Client: My target is a PTS EIIB type-1 domain-containing protein from Enterobacterales, and my binder is a nanobody, numbered sequentially along its chain.

Target sequence: MRYESLADQIVSTIGGKENISSLVHCATRLRFKLKDRSLADSELLKQTAGIITVVESGGQYQVVIGSHVAMSTMILIINTYRIMRKKPRINKV

Starting nanobody: EVQLVESGGGLVQAGESLRLSCAASGSISSAYSIGWYRQPPGKQREGVAAIFKHSGDIYAESVKGRFAISKANAKNTVYLQMNSLRPEDTAVYYCKVGRRGSDYWGQGTQVTVSS

Predicted structure:
Amino acid sequence: MRYESLADQIVSTIGGKENISSLVHCATRLRFKLKDRSLADSELLKQTAGIITVVESGGQYQVVIGSHVAMSTMILIINTYRIMRKKPRINKV
Amino acid sequence: EVQLVESGGGLVQAGESLRLSCAASGSISSAYSIGWYRQPPGKQREGVAAIFKHSGDIYAESVKGRFAISKANAKNTVYLQMNSLRPEDTAVYYCKVGRRGSDYWGQGTQVTVSS
Repeated sequence: MRYESLADQIVSTIGGKENISSLVHCATRLRFKLKDRSLADSELLKQTAGIITVVESGGQYQVVIGSHVAMSTMILIINTYRIMRKKPRINKV
Repeated sequence: EVQLVESGGGLVQAGESLRLSCAASGSISSAYSIGWYRQPPGKQREGVAAIFKHSGDIYAESVKGRFAISKANAKNTVYLQMNSLRPEDTAVYYCKVGRRGSDYWGQGTQVTVSS
């Protein structure tokens, strides 16, 4: 029996892996591009343990979780669900 | 299209239990999500619990350990068992079925928990 991780809960609540076009993160947020926004359940996700809030901005569905968990959660989602990662724009330095 | 009818709400005292039912007009086994949402007086609607097609049940933090969601696919019915009820659980409770492109909502059932 597998544990329901925060990663699994997020992916389920936003419409499943098939609904994710891309994922990036910053220190506190997972930033998703979704194929069909209507599948995302913001009302439930905002009430879920480990989720601070949800923000939709700039064509992104952003899940705010906390500074020490965002990268590990993103890596878990990418590895578990084989989602193509888009790198942050840090190579311009 | 799916039509949803909630039942089982009512007036109860704090500490008591209620079981809500949501009867669907069609199969719920193929829905990507089925869940319960509530609107407390003067507040915006909030998610309570949901079953997702490819994962376990997800609960709002405020109800975890007290509420249990379940479904009976053969009866096209989803349930919410609500234990250890508190006055702050007072709300209109709605059932929702999530399908691609649209959500389907019930009309709601009132739950009032007196102190």

How does it sit?

Consultant: Every structure and outcome here is a computed prediction, with no laboratory measurement behind it. The nanobody leans heavily on its framework. Its Y37 hydrogen-bonds to target D41, R45 forms a salt bridge with target E43, and G47 and E61 pair backbone to backbone with target E43 and Q47, respectively.

Among the loops, CDR1's Y32 rests on target L39. In CDR2, F52 covers target S12, T13 and L44, while I58 lies against target Q9 and L44. CDR3's K96 makes a salt bridge with target D41. This design is the first parent, and a variant replaces the parent only if predicted to bind better.

Client: Y32 lies against target L39, and G101 in CDR3 grazes target D36 and S38. What would you expect from Y32E with G101T?

Consultant: Expect much weaker binding, with no reliable pose predicted. Glutamate is probably a poor partner for leucine, and threonine restricts a flexible backbone, but either substitution could be responsible.

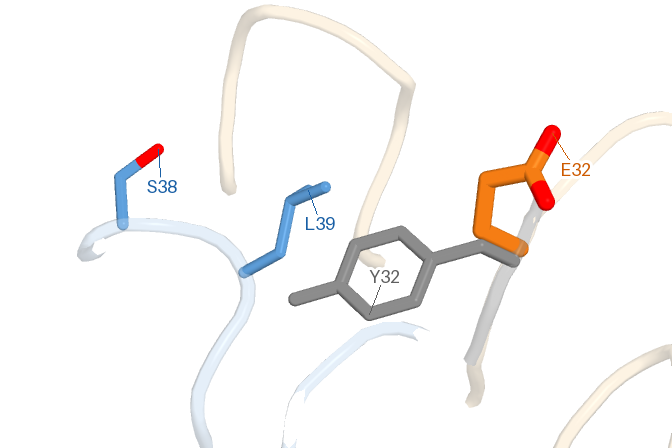
Y32E overlaid on the parent's pose near target S38 and L39, with the old side chain gray, the new one orange and target residues blue. Here and below, any dashes link polar atoms that lie close in one sampled model; the text follows the consensus of the predictions, so the two can differ.

Client: S55 in CDR2 hydrogen-bonds to target S12. Would S55A bind better or worse than the parent?

Consultant: Neither; it is predicted to be about the same. Alanine loses the bond and only brushes S12, so that bond seems to contribute little. The parent keeps serine.

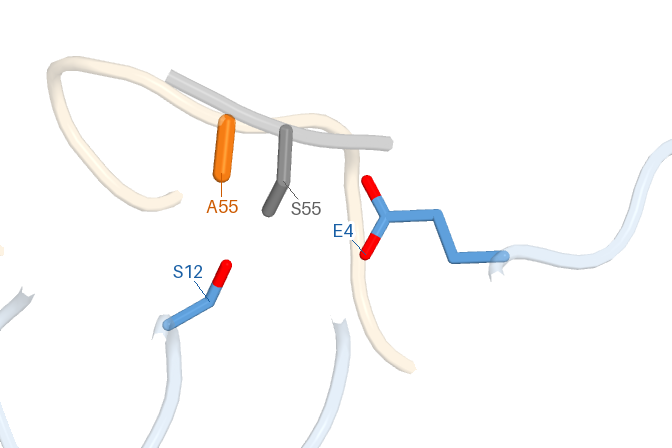
S55A with target E4 and S12.

Client: R99 in CDR3 only skims target L39. How would you classify the effect of R99I on binding?

Consultant: Greatly decreased, by prediction, and the nanobody has no dependable placement. Such a faint contact doesn't explain so large a loss.

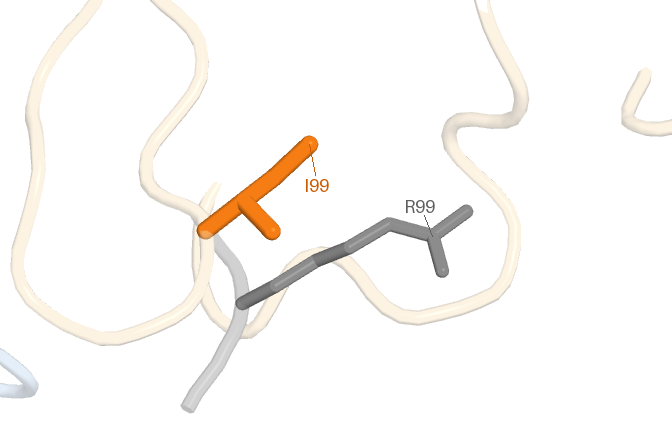
R99I, with no target residue near enough to draw.

Client: Its neighbor R100 lightly touches target D36 and L39. Would R100Q hurt?

Consultant: Yes, it's predicted to hurt badly, leaving the binding arrangement uncertain. Glutamine removes a positive charge, but the arginine has no salt bridge to lose, so the cause is unclear.

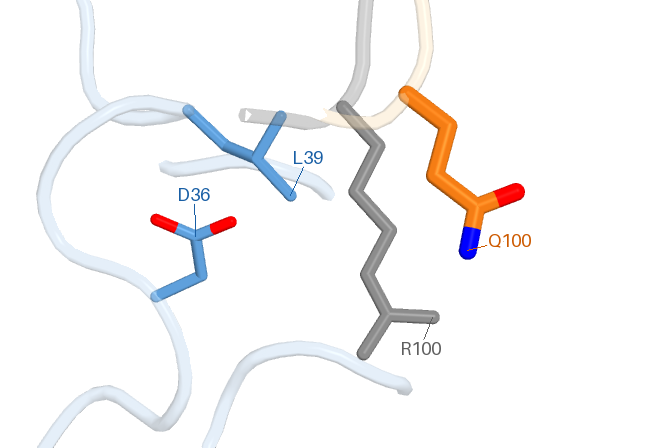
R100Q overlaid on the parent's pose near target D36 and L39.

Client: G56 in CDR2 makes a backbone hydrogen bond to target E4. Does G56A raise, lower or preserve binding?

Consultant: It lowers predicted binding sharply, and no convincing pose emerges. Glycine allows backbone shapes that other residues resist, which may matter in this version of the loop.

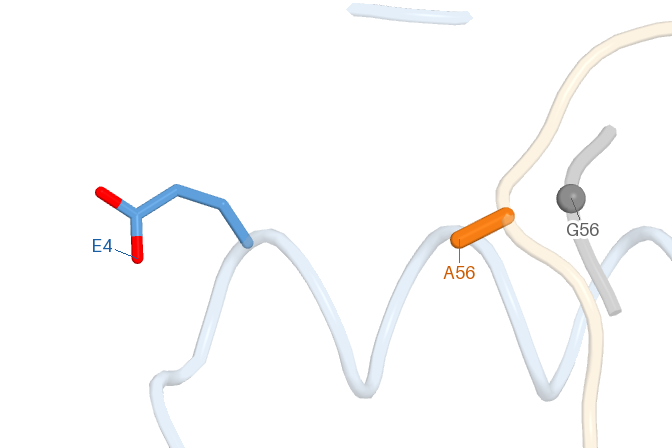
G56A with target E4.

Client: Back to Y32, on target L39, and S55, bonded to target S12. Does Y32I with S55R leave binding unchanged?

Consultant: No, predicted binding falls steeply, without a trustworthy fit. Isoleucine lacks tyrosine's flat ring and hydroxyl, and arginine is far bulkier than serine. I can't tell which matters more.

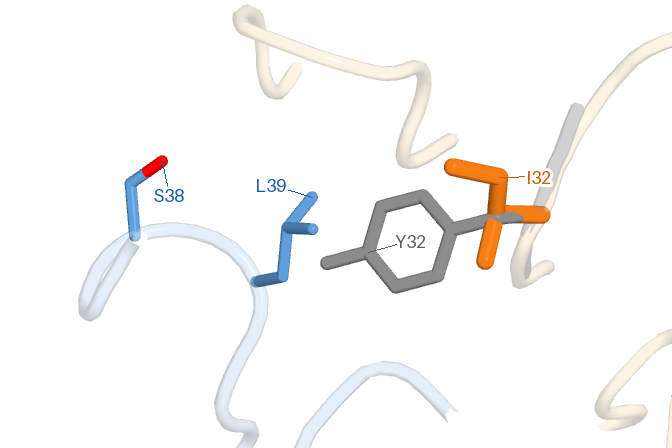
Y32I overlaid on the parent's pose near target S38 and L39.

Client: R99 grazes target L39, and G101 grazes target D36 and S38. What would you expect from R99H plus G101E?

Consultant: Expect far weaker binding; the prediction can't place the nanobody with any certainty. Glutamate might be repelled by target D36, though replacing R99 may be enough, as it is with isoleucine.

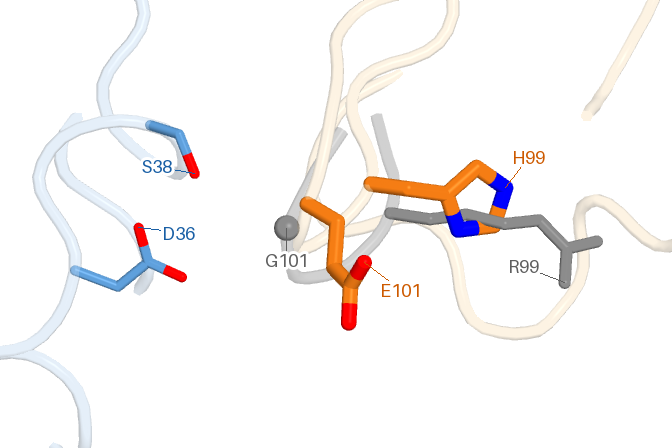
G101E and R99H with target D36 and S38.

Client: Would Y32K alone, replacing the ring on target L39, do better or worse?

Consultant: Worse than the parent, as modelled. Lysine makes only glancing contact with L39. This substitution isolates the position, and suggests that a thin, charged chain covers the leucine less well than an aromatic ring.

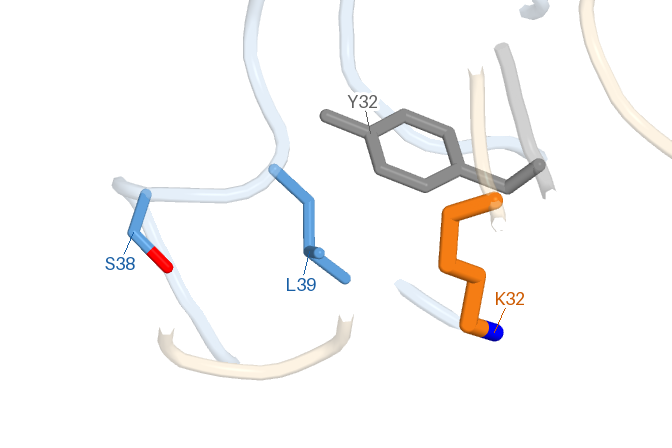
Y32K with target S38 and L39.

Client: F52 covers target S12, T13 and L44, G56 bonds to target E4, and K96 pairs with target D41. How would you classify F52Y, G56L and K96L together?

Consultant: Predicted binding is greatly decreased, with no settled pose. The design adds a hydroxyl to a packing ring, replaces a loop glycine and removes the charge needed for a salt bridge. Any of these could contribute.

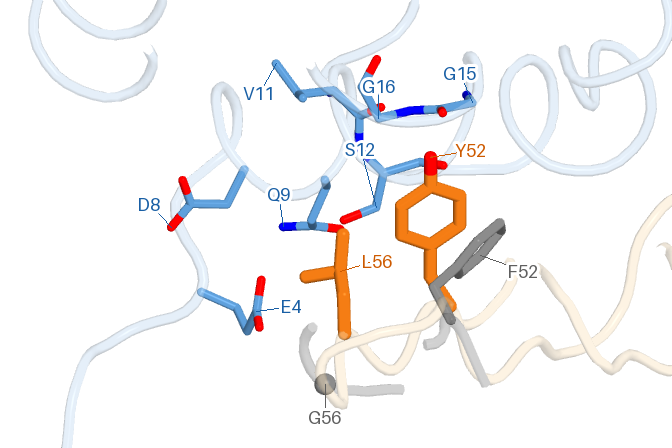
F52Y and G56L overlaid on the parent's pose, with nearby target residues including E4, Q9 and S12.

Client: G98 in CDR3 has no consistent contact with the target. Would G98A hurt?

Consultant: No, it's predicted to help, and this becomes the parent. Alanine makes no lasting contact either, so the contacts don't explain the gain. It may steady the loop by limiting backbone motion.

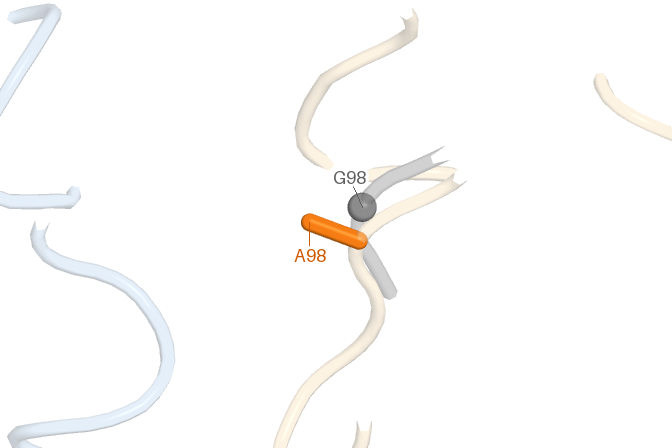
G98A, with no target residue within drawing range.

Client: In CDR3, R99 brushes target L39 and D103 brushes target S38. Does R99Y with D103I raise, lower or preserve binding?

Consultant: It lowers predicted binding a great deal, and the pose is unresolved. Two charged side chains become largely hydrophobic. Every R99 replacement so far fares poorly, hinting at a role beyond its light contact, but D103I may share the blame.

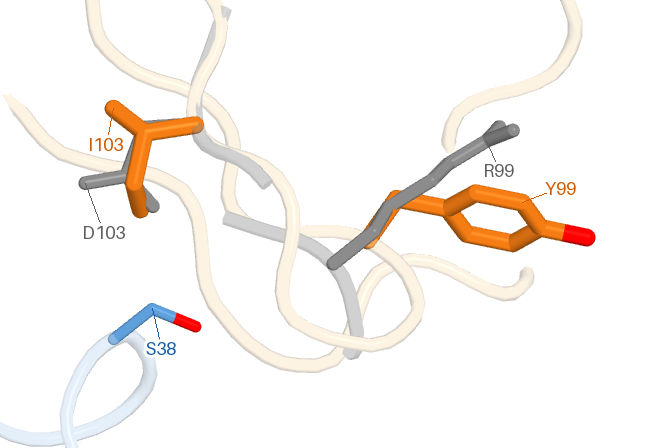
D103I and R99Y overlaid on the parent's pose near target S38.

Client: In this parent, G56 no longer holds a steady target contact. Does G56P leave binding unchanged?

Consultant: No, computed binding drops heavily, with no credible placement. Proline constrains the backbone, perhaps in a way that the neighboring residues in this parent can't accommodate.

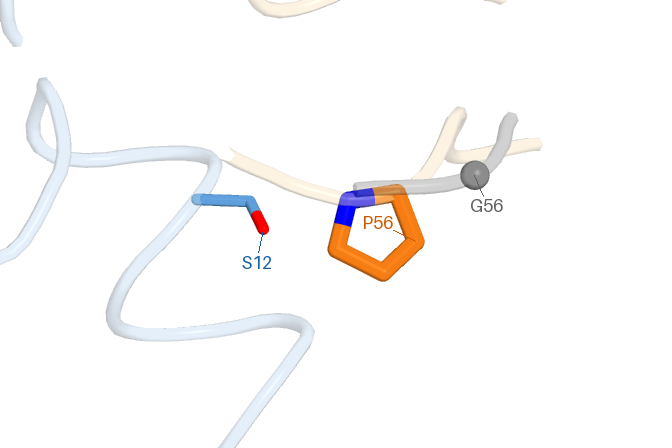
G56P with target S12.

Client: D57 in CDR2 makes no regular target contact, and R100 skims target D36 and L39. What would you expect from D57P with R100P?

Consultant: Expect stronger binding, probably, so both carry forward. P57 still makes no regular contact, while P100 lightly touches target D36, S38 and L39. The prolines may hold their loops in useful shapes, though neither can be credited alone. Despite the R100Q result, a positive charge at 100 appears dispensable here.

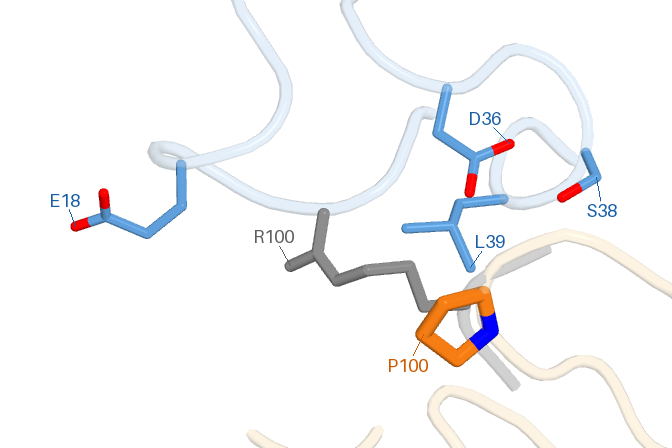
R100P with target E18, D36, S38 and L39.

Client: S30 in CDR1 and G56 have no stable target contacts, and D103 grazes target S38. Would S30D, G56P and D103Q together bind better or worse?

Consultant: Better than the parent, the prediction says, and all three are kept. Q103 hydrogen-bonds to the backbone of target S38, while D30 and P56 form no stable contacts. Glutamine's longer reach and ability to donate a hydrogen bond plausibly help, but its effect isn't isolated.

Notice that G56P is now tolerated. The neighboring P57 may have changed what the loop accepts, or the other substitutions may offset its cost.

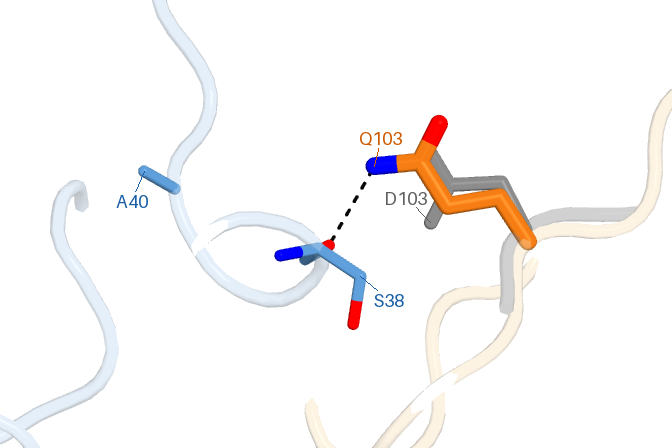
D103Q with target S38 and A40.

Client: Y32 now hydrogen-bonds to the backbone of target S12 and G16, and lies against target G15 and L39. S55 still bonds to target S12. How would you classify Y32F with S55T?

Consultant: Decreased, in the prediction, so the parent stays. F32 keeps the packing but has no hydroxyl for those two bonds, and T55 only grazes S12. Since S55A costs little in the starting design, I suspect the tyrosine hydroxyl, although threonine's branching could also matter.

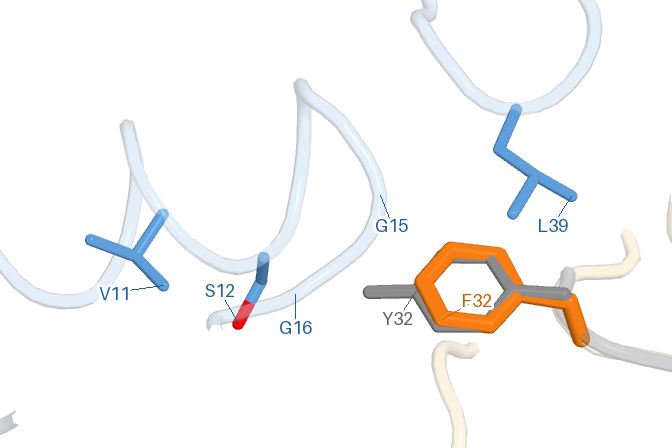
Y32F with target V11, S12, G15, G16 and L39.

Client: In CDR2, I58 rests on target Q9 and L44, and Y59 just reaches L44. Would I58A with Y59E hurt?

Consultant: Yes, it's predicted to hurt. A58 loses Q9, both new residues merely brush L44, and the binder's F52 stops packing against that leucine too. Together the substitutions seem to loosen a hydrophobic cluster around it.

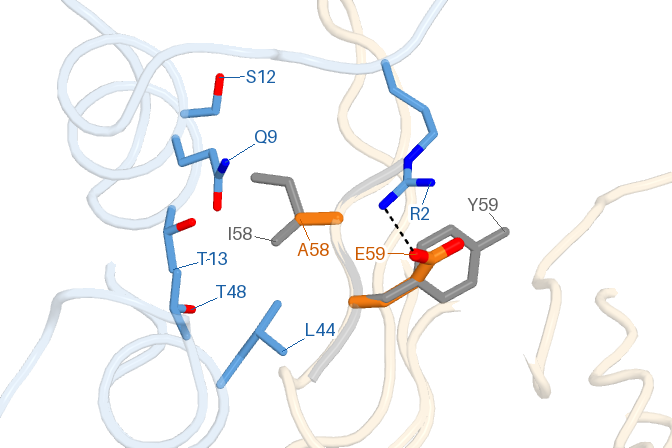
I58A and Y59E with surrounding target residues, including Q9, T13 and L44.

Client: A50 in CDR2 lightly touches target D41 and L44. Does A50T raise, lower or preserve binding?

Consultant: It lowers predicted binding substantially. T50 does pack against L44, but the pose shifts. The binder's F52 gains contact with target Q9, and Y32 settles against target S12 and G16 while losing its hydrogen bonds to both and its packing on target L39. The larger, branched side chain probably acts as a wedge, gaining one local contact at the expense of better ones elsewhere.

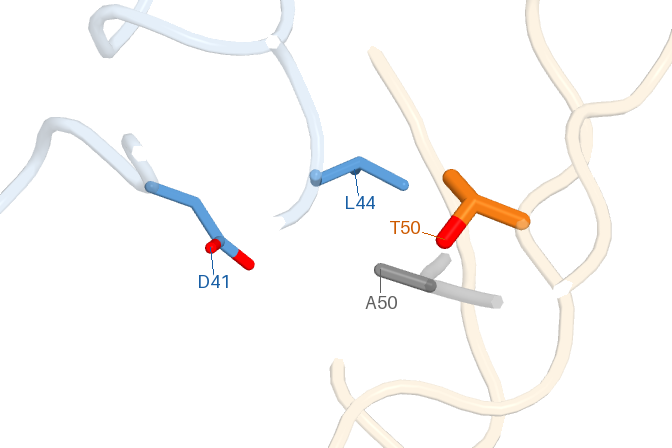
A50T with target D41 and L44.

Client: Which design comes out best overall?

Consultant: The one carrying S30D, G56P, D57P, G98A, R100P and D103Q. It is predicted to bind far better than the start, with a confidently modelled interface.

Final nanobody: EVQLVESGGGLVQAGESLRLSCAASGSISDAYSIGWYRQPPGKQREGVAAIFKHSPPIYAESVKGRFAISKANAKNTVYLQMNSLRPEDTAVYYCKVARPGSQYWGQGTQVTVSS

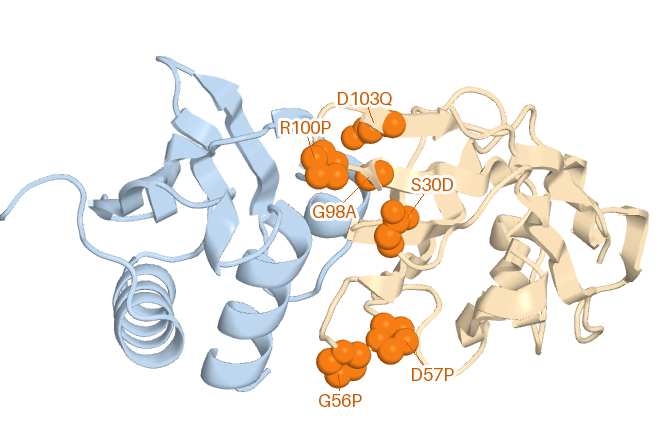
The whole final complex, with the target pale blue, the binder pale orange and side chains that differ from the start as orange spheres.

Client: So what does this target want from a binder?

Consultant: The predictions favor tyrosine at binder position 32, with its ring on target G15 and L39 and its hydroxyl reaching the backbone of target S12 and G16. They favor hydrophobic cover for target L44 from F52 and I58, with a small alanine at 50.

The final model also keeps Y37 and K96 on acidic target D41, R45 on target E43, and the backbone bonds from G47 and E61, though none of these is changed alone. In CDR3, the backbones of R99 and G101 hydrogen-bond to target S38, as does Q103, and G101 also bonds to target D36. Alanine is favored at 98, and prolines at 56, 57 and 100 suit the combinations described, possibly by shaping the loops. The hydroxyl at 55 looks optional.

The predictions argue against charge at 32, extra bulk at 50, stripping the cover from target L44, and replacing R99. Changing G56 alone also looks risky, since what a loop position tolerates seems to depend on the rest of the design.